The target is a toxin from the Bacteroidota/Chlorobiota group.

Target sequence: MTYKFDVEKFLIDFKHKLKIFDIIFTDRDKNRNALLELGITPQQRLEYIKSLEVENYSSGPHKDTNDTNMPDYWVYGKEINSKEVYIKINFGTMNNPVICMSFHIAEYNLDYPLKGKKE

Starting nanobody, numbered sequentially along the chain: QVQLVESGGGLVQPGGSLRLSCAASGFTFSKYNMGWFRQDPGKEREFVAALFPRYNAAAYADSVKGRFTISRDNAKNTLYLQMNNPKPEDTAVYYCARFEDFLKAKLNGAGTYWGQGTQVTVSS

Structure prediction before any mutation:
């Protein structure tokens, strides 16, 4: 069960660490093709990630089944140029960058369980 | 007995290209974070580019984004830096590095293994 506070804390910590340790992007076809498909630059991609809020939360935290020693990942969605974009991020290991694992047009509609939340 | 041996440095004209190589031995090459750093005489070493194999991801210093590309060939145990459109400010000794902790590698080199370096000079 994931509460609004847990999502808020993750985003604050993620953005703070991003500022200090930078962000890296997993190099795979869907991620490489996303910028062209969306018509955005790498700098705009970074700005969209920095702009994530609680209402963009979709799911997580999730265990990384490919590497159990890595932090949990979180899934967010954001509308960019009239397309729903799937964003998967994790905090990274100590003293290493934060990681954007996925940034591409969503294959399926995402749920937004905290959208329209009470203050 | 980690060994990192850089090669491919030399004189290059602005707007040209040069590819640096780092031959690695004494460890399981494909498992470790590796990168390139550079140093001007009398200045601190600065980060240029790194590979993070766990996530198949790379990082670049802002000053080289879009011009330099880091890569590796696991069959040859070799790390590469492709330097396209080099500028006079890219003149430096370039060092190959193996690291676990990116912050420590950038700050003071703690826990980092270094090669002996290769000189790149971009004519003005």
């Amino acid at each position: 069960m994931t509460y609004k506070f847990d999502v808020e804390k993750f985003l604050i910590d993620f953005k703070h660490k991003l500022k200090i340790f930078d962000i890296i992007f997993t190099d795979r076809d869907k991620n490489r093709n996303a910028l062209l498909e969306l018509g955005i630059t790498p700098q705009q991609r970074l700005e969209y990630i920095k702009s994530l809020e609680v209402e963009n939360y979709s799911s997580g935290p999730h265990k990384d089944t490919n590497d159990t020693n890595m932090p949990d990942y979180w899934v967010y969605g954001k509308e960019i140029n009239s397309k729903e974009v799937y964003i998967k991020i994790n905090f990274g290991t100590m003293n290493n960058p934060v990681i954007c694992m996925s940034f591409h047009i969503a294959e399926y509609n995402l749920d937004y369980p905290l959208k329209g939340k009470k203050e | 007995q980690v060994q990192l041996v850089e090669s491919g440095g030399g004189l290059v004209q602005p707007g040209g290209s040069l590819r640096l190589s780092c031959a690695a031995s004494g460890f399981t090459f494909s498992k470790y974070n590796m990168g390139w750093f550079r140093q001007d005489p009398g200045k601190e070493r600065e980060f240029v580019a790194a590979l993070f194999p766990r996530y198949n991801a790379a990082a670049y210093a802002d000053s080289v984004k879009g011009r330099f590309t880091i890569s590796r060939d696991n069959a040859k145990n070799t790390l590469y830096l492709q330097m396209n459109n080099p500028k006079p400010e890219d003149t430096a000794v370039y060092y190959c590095a193996r690291f676990e902790d990116f912050l420590k590698a950038k700050l003071n080199g703690a826990g980092t293994y270094w090669g002996q370096g290769t000189q790149v000079t971009v004519s003005s």

Every structure and outcome below was predicted by computer, and none was measured in the lab.

## Design 1: Arg54Lys + Leu103Ile

In the binder's CDR2, Arg54 formed a salt bridge with target Asp67 and lay against both it and Met70. In CDR3, Leu103 rested on target Phe21 and Asn95, sharing a backbone hydrogen bond with the latter. Arg54Lys + Leu103Ile gave a much poorer predicted binder than the starting template. The salt bridge and backbone bond survived, but packing against Asp67 and Asn95 was lost. That looser fit may explain the drop, though neither edit was tested alone.

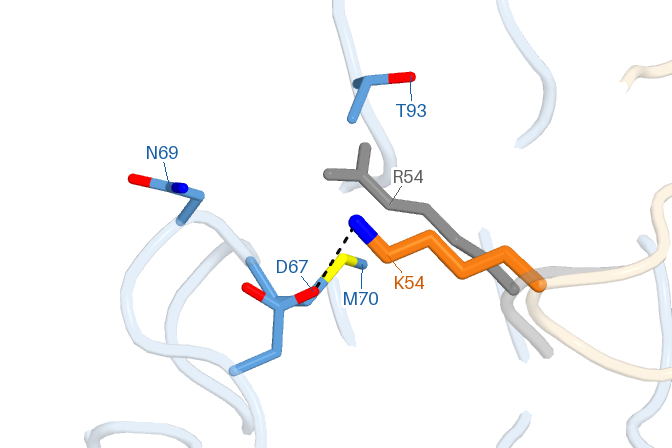
Arg54Lys is shown with the old side chain gray, the new one orange, and target Asp67, Asn69, Met70 and Thr93 blue. The close-ups each come from a single predicted structure, whose polar contacts are dashed; a bond that most other predictions lack is treated as absent in the text.

## Design 2: Phe52Leu

Phe52Leu replaced a CDR2 ring that sat against target Ile24 and Pro97. The modelled interaction got far weaker, and the binder could not be placed reliably. Leucine is also hydrophobic, so this patch probably needed the breadth of an aromatic ring.

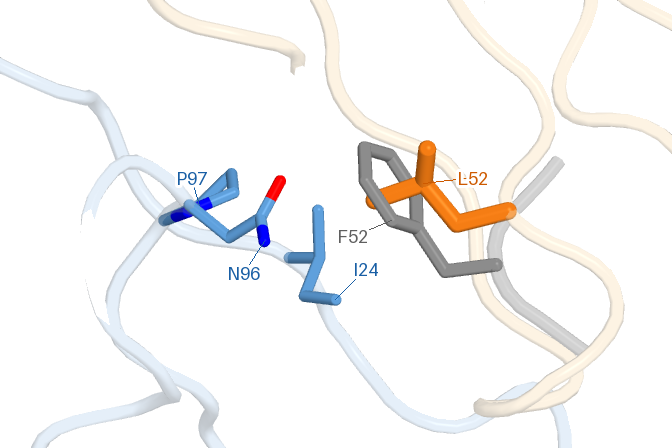
Phe52Leu is shown with target Ile24, Asn96 and Pro97.

## Design 3: Phe102Thr

Phe102Thr altered a CDR3 residue that leaned on target Asn96 and Pro97 and made a backbone hydrogen bond to Asn96. The edit was predicted to be tolerated, but was not carried forward. The binder adopted a different pose, with Thr102 only grazing target Ile12, so the tie did not show that the ring was dispensable in the original pose.

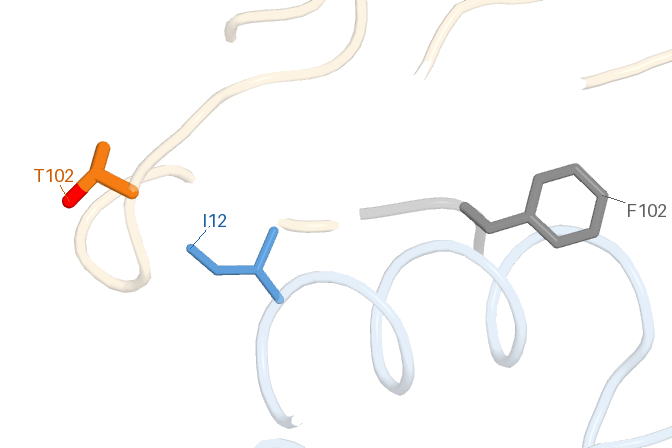
Phe102Thr is shown near target Ile12, with the old binder laid onto the new pose.

## Design 4: Asn56Gly

Asn56Gly removed the side chain of a CDR2 residue that hydrogen-bonded to the backbone of target Asp27 through both its main chain and its side chain. It came out far behind in the prediction, with no dependable pose. Losing the amide and making the loop more flexible could both have contributed.

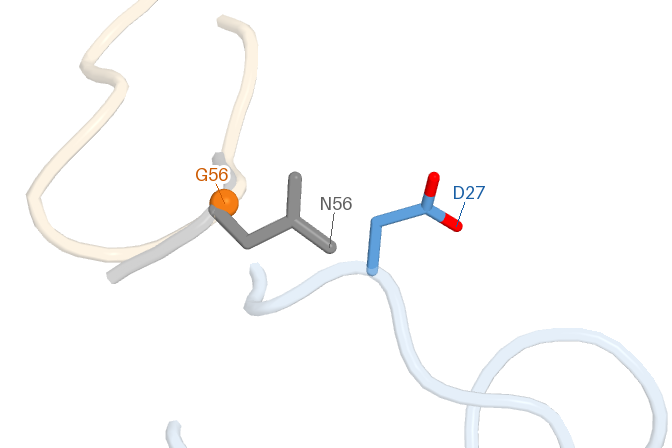
Asn56Gly is shown beside target Asp27.

## Design 5: Pro53Glu

Pro53Glu changed a CDR2 residue with no consistent target contact. The result was a poorer predicted binder. Glu53 found no steady partner either, but its neighbours rearranged. Binder Asn56 lost its bonds to target Asp27, while binder Tyr55 traded its backbone bond to target Thr26 for packing there and bonds to Asp27 and Asp64. Proline probably helped by holding the loop in shape.

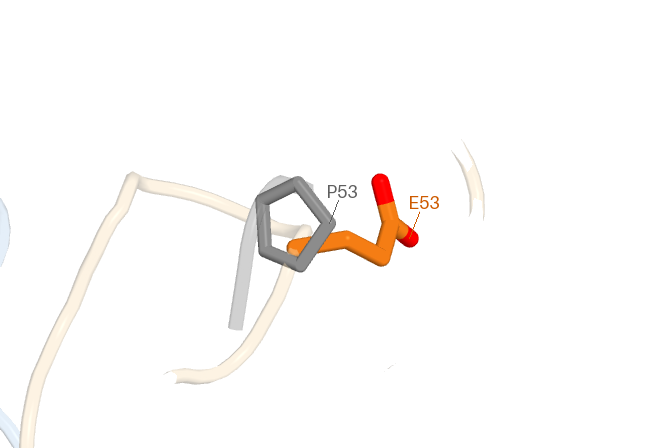
Pro53Glu is shown with no target residue close enough to draw.

## Design 6: Phe52Val

Phe52Val put a small, branched side chain where the binder's ring met target Ile24 and Pro97. It was predicted to be severely damaging, and no convincing pose emerged. As with leucine, a smaller aliphatic group seemed unable to cover the patch.

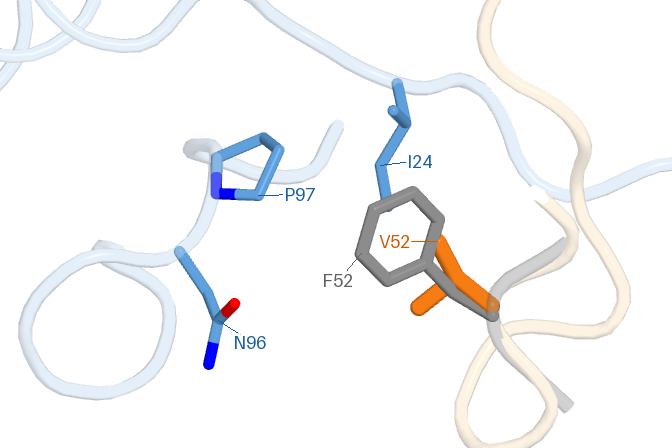
Phe52Val is laid onto the template's pose beside target Ile24, Asn96 and Pro97.

## Design 7: Asn56Gln

Asn56Gln lengthened the binder side chain that bonded to the backbone of target Asp27. The modelled interaction got weaker. Gln56 kept the bond between the main chains but lost the one from its side chain, suggesting that the extra methylene carried the amide out of position.

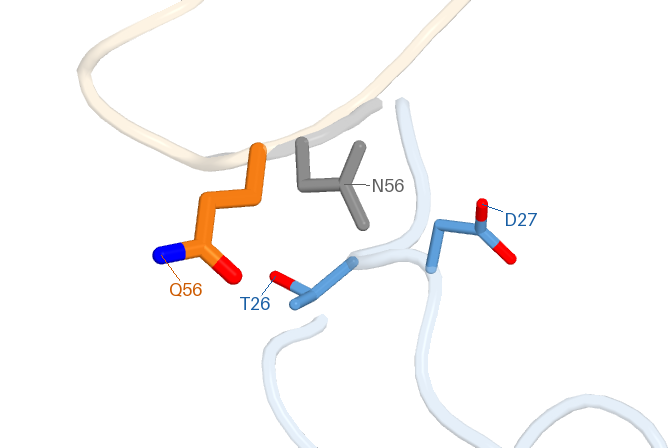
Asn56Gln is shown with target Thr26 and Asp27.

## Design 8: Phe102Asn + Leu103Gly

Phe102Asn + Leu103Gly replaced adjacent hydrophobic CDR3 residues that together covered target Phe21, Asn95, Asn96 and Pro97. The pair fell far behind the template in the prediction. The pose changed, and both new residues merely brushed target Ile12. Removing so much nonpolar surface probably unseated CDR3, though each edit's share was unclear.

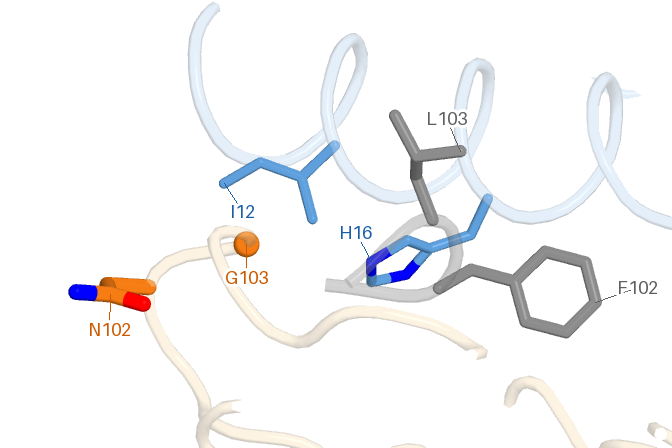
Phe102Asn + Leu103Gly is shown near target Ile12 and His16, with the old binder laid onto the new pose.

## Design 9: Tyr55Trp + Leu103Lys

Binder Tyr55 in CDR2 nestled against target Met70, Ile99 and Met101, hydrogen-bonded to Asn90 and made a backbone bond to Thr26. Binder Leu103 lay on target Phe21 and Asn95. Tyr55Trp + Leu103Lys gave a better predicted binder and became the template.

Trp55 exchanged the Asn90 hydrogen bond for packing, reached target Pro71 and kept the other contacts. Lys103 reproduced leucine's contacts, presumably helped by its aliphatic stem. The larger ring may have filled this mostly hydrophobic site more fully, but the gain could not be assigned to either edit.

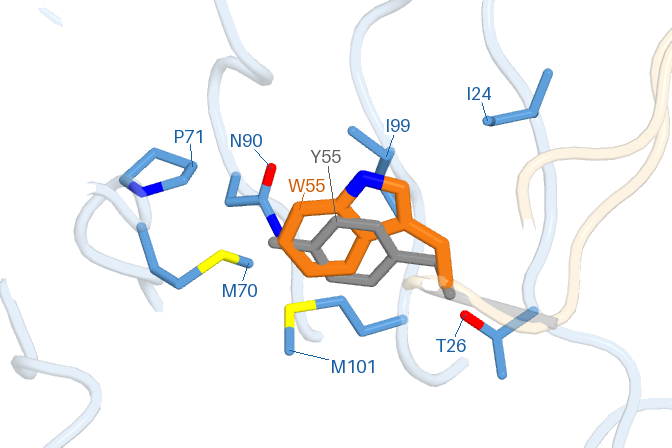
Tyr55Trp is shown among target Ile24, Thr26, Met70, Pro71, Asn90, Ile99 and Met101.

## Design 10: Trp55Asp

Trp55Asp replaced the binder ring lying against target Met70, Pro71, Asn90, Ile99 and Met101. The modelled interaction became much weaker, leaving the binder's placement uncertain. A short, charged side chain would leave this surface uncovered and be costly to bury.

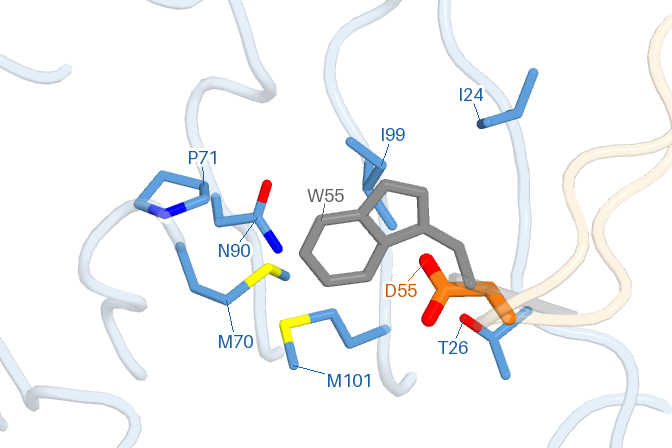
Trp55Asp is laid onto the template's pose among target Ile24, Thr26, Met70, Pro71, Asn90, Ile99 and Met101.

## Design 11: Arg54His

In this template, binder Arg54 formed salt bridges with target Asp64 and Asp67 and touched Met70. Arg54His was predicted to be advantageous and was carried forward. His54 gave up the salt bridges, hydrogen-bonded to Asp64 and settled against target Asn66 and Met70. A compact polar ring apparently suited this loop better than a long, charged chain, perhaps because exposed salt bridges often contribute little.

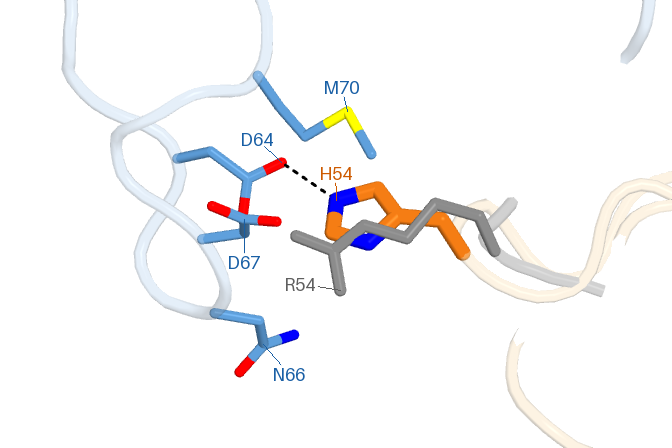
Arg54His is shown with target Asp64, Asn66, Asp67 and Met70.

## Design 12: Ala58Gln + Glu100Asn

Binder Ala58 in CDR2 only skimmed target Ile24 and Phe25, while Glu100 in CDR3 made a backbone hydrogen bond to target Asn96. Ala58Gln + Glu100Asn came out about level in the prediction, and the template stayed. Gln58 reached target Asp27 and Asn100 kept the backbone bond, but binder His54 lost contact with target Asn66. These changes may have cancelled out or simply mattered little.

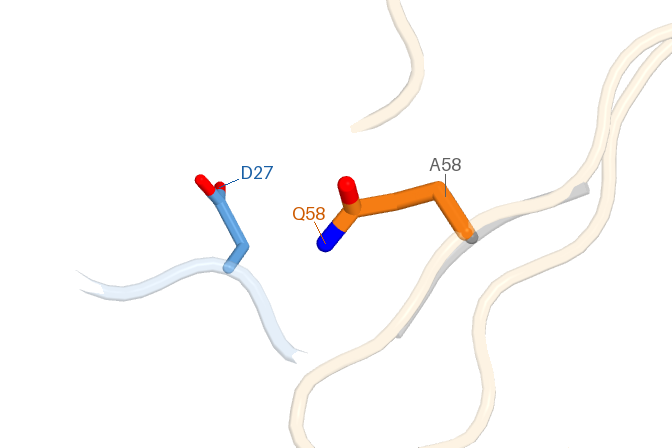
Ala58Gln is shown beside target Asp27.

## Design 13: Phe52Trp

Phe52Trp enlarged the CDR2 ring facing target Ile24 and Pro97. It came out ahead in the prediction and joined the template. Trp52 retained both contacts and added a hydrogen bond to target Asn96. The indole probably supplied the broad face that leucine and valine lacked, along with a donor that phenylalanine could not offer.

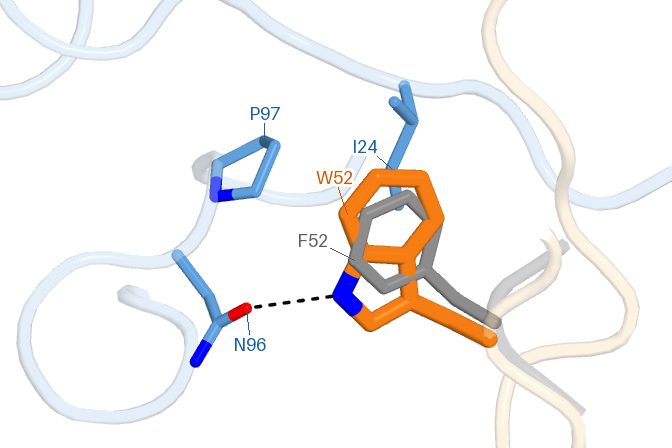
Phe52Trp is shown with target Ile24, Asn96 and Pro97.

## Design 14: Asn56Gly + Asp101Pro

Binder Asn56 still held the backbone of target Asp27, and Asp101 in CDR3 touched and hydrogen-bonded to target Asn95. Asn56Gly + Asp101Pro produced a far poorer predicted binder with no trustworthy pose. Asn56Gly alone had been very damaging in an earlier template, so the proline's own effect remained unknown.

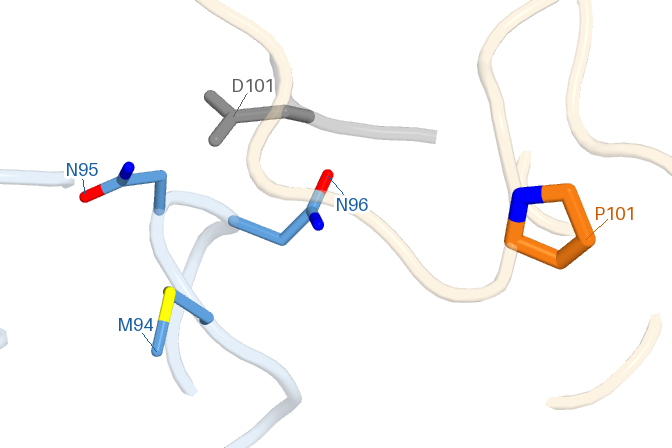
Asp101Pro is laid onto the template's pose near target Met94, Asn95 and Asn96.

## Design 15: His54Trp

His54Trp enlarged the binder ring that bonded to target Asp64 and lay against Asn66 and Met70. The edit was predicted to be highly damaging. Trp54 contacted target Met70 and Ile99, abandoning Asp64 and Asn66.

Nearby, binder Trp55 lost target Pro71 and swapped its Thr26 backbone bond for packing. Binder Asn56 lost its side-chain bond to target Asp27, although binder Ala58 gained a backbone bond with target Phe25. The bulky ring seemed to push CDR2 out of its earlier fit.

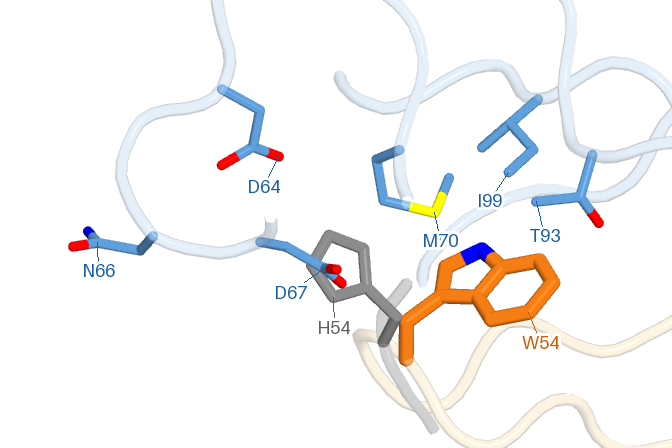
His54Trp is shown with target Asp64, Asn66, Asp67, Met70, Thr93 and Ile99.

## Design 16: His54Asp

His54Asp put a carboxylate at the binder position facing target Asp64, Asn66 and Met70. The modelled interaction weakened sharply, and no clear pose was found. Repulsion from target Asp64 and Asp67 was a likely cause.

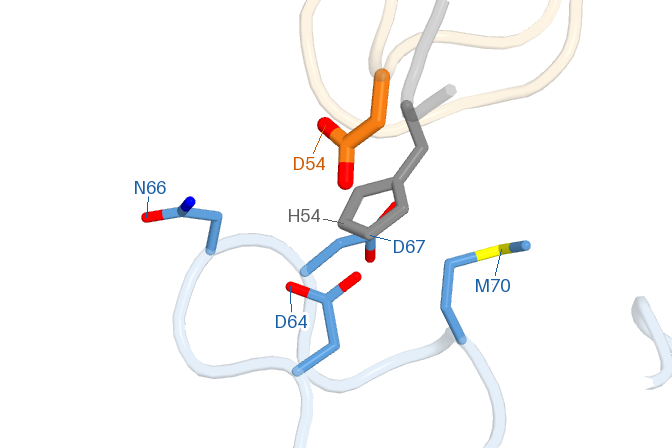
His54Asp is shown with target Asp64, Asn66, Asp67 and Met70.

## Design 17: Asn33Arg

Asn33Arg changed a CDR1 residue that made only glancing contact with target Asn96. It finished far behind in the prediction, and the binder had no well-defined position. The old contact was too slight to explain this, though arginine may have crowded the interface.

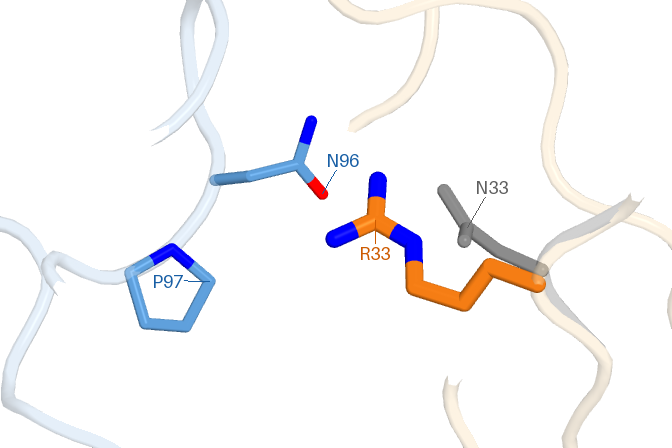
Asn33Arg is laid onto the template's pose near target Asn96 and Pro97.

## The final design and the target's preferences

Design 13 was the best overall and a far better predicted binder than the starting nanobody. It carried Phe52Trp + Arg54His + Tyr55Trp + Leu103Lys, and its interface was modelled with confidence.

Final sequence: QVQLVESGGGLVQPGGSLRLSCAASGFTFSKYNMGWFRQDPGKEREFVAALWPHWNAAAYADSVKGRFTISRDNAKNTLYLQMNNPKPEDTAVYYCARFEDFKKAKLNGAGTYWGQGTQVTVSS

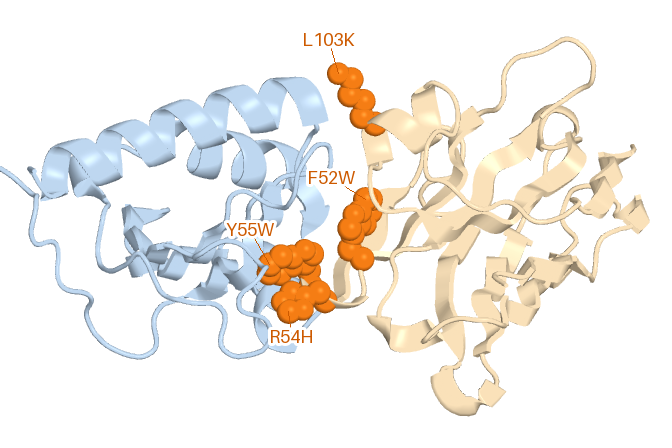
The final complex is shown with the target pale blue, the binder pale orange, and side chains that differ from the start as orange spheres.

The predictions favored an interface carried by CDR2 and CDR3. In CDR2, position 52 needed an aromatic ring over target Ile24 and Pro97, ideally tryptophan, which also bonded to Asn96. Position 54 did best with histidine beside target Asp64, Asn66 and Met70. Position 55 suited a large aromatic against target Met70, Ile99 and Met101, although tryptophan's gain was seen only together with Leu103Lys. Binder Asn56 had the reach to bond with the backbone of target Asp27, and binder Pro53 appeared to support the loop's shape.

In CDR3, binder residues 100 to 103 held the target's Asn95 to Pro97 loop, largely through backbone hydrogen bonds. Phenylalanine at 102 added packing, and either leucine or lysine at 103 could cover target Phe21 and Asn95.

The predictions argued against smaller aliphatic residues at binder position 52, glutamate at 53, aspartate at 54 or 55, tryptophan at 54, glycine or glutamine at 56, arginine at 33, and removing the large side chains at 102 and 103 together.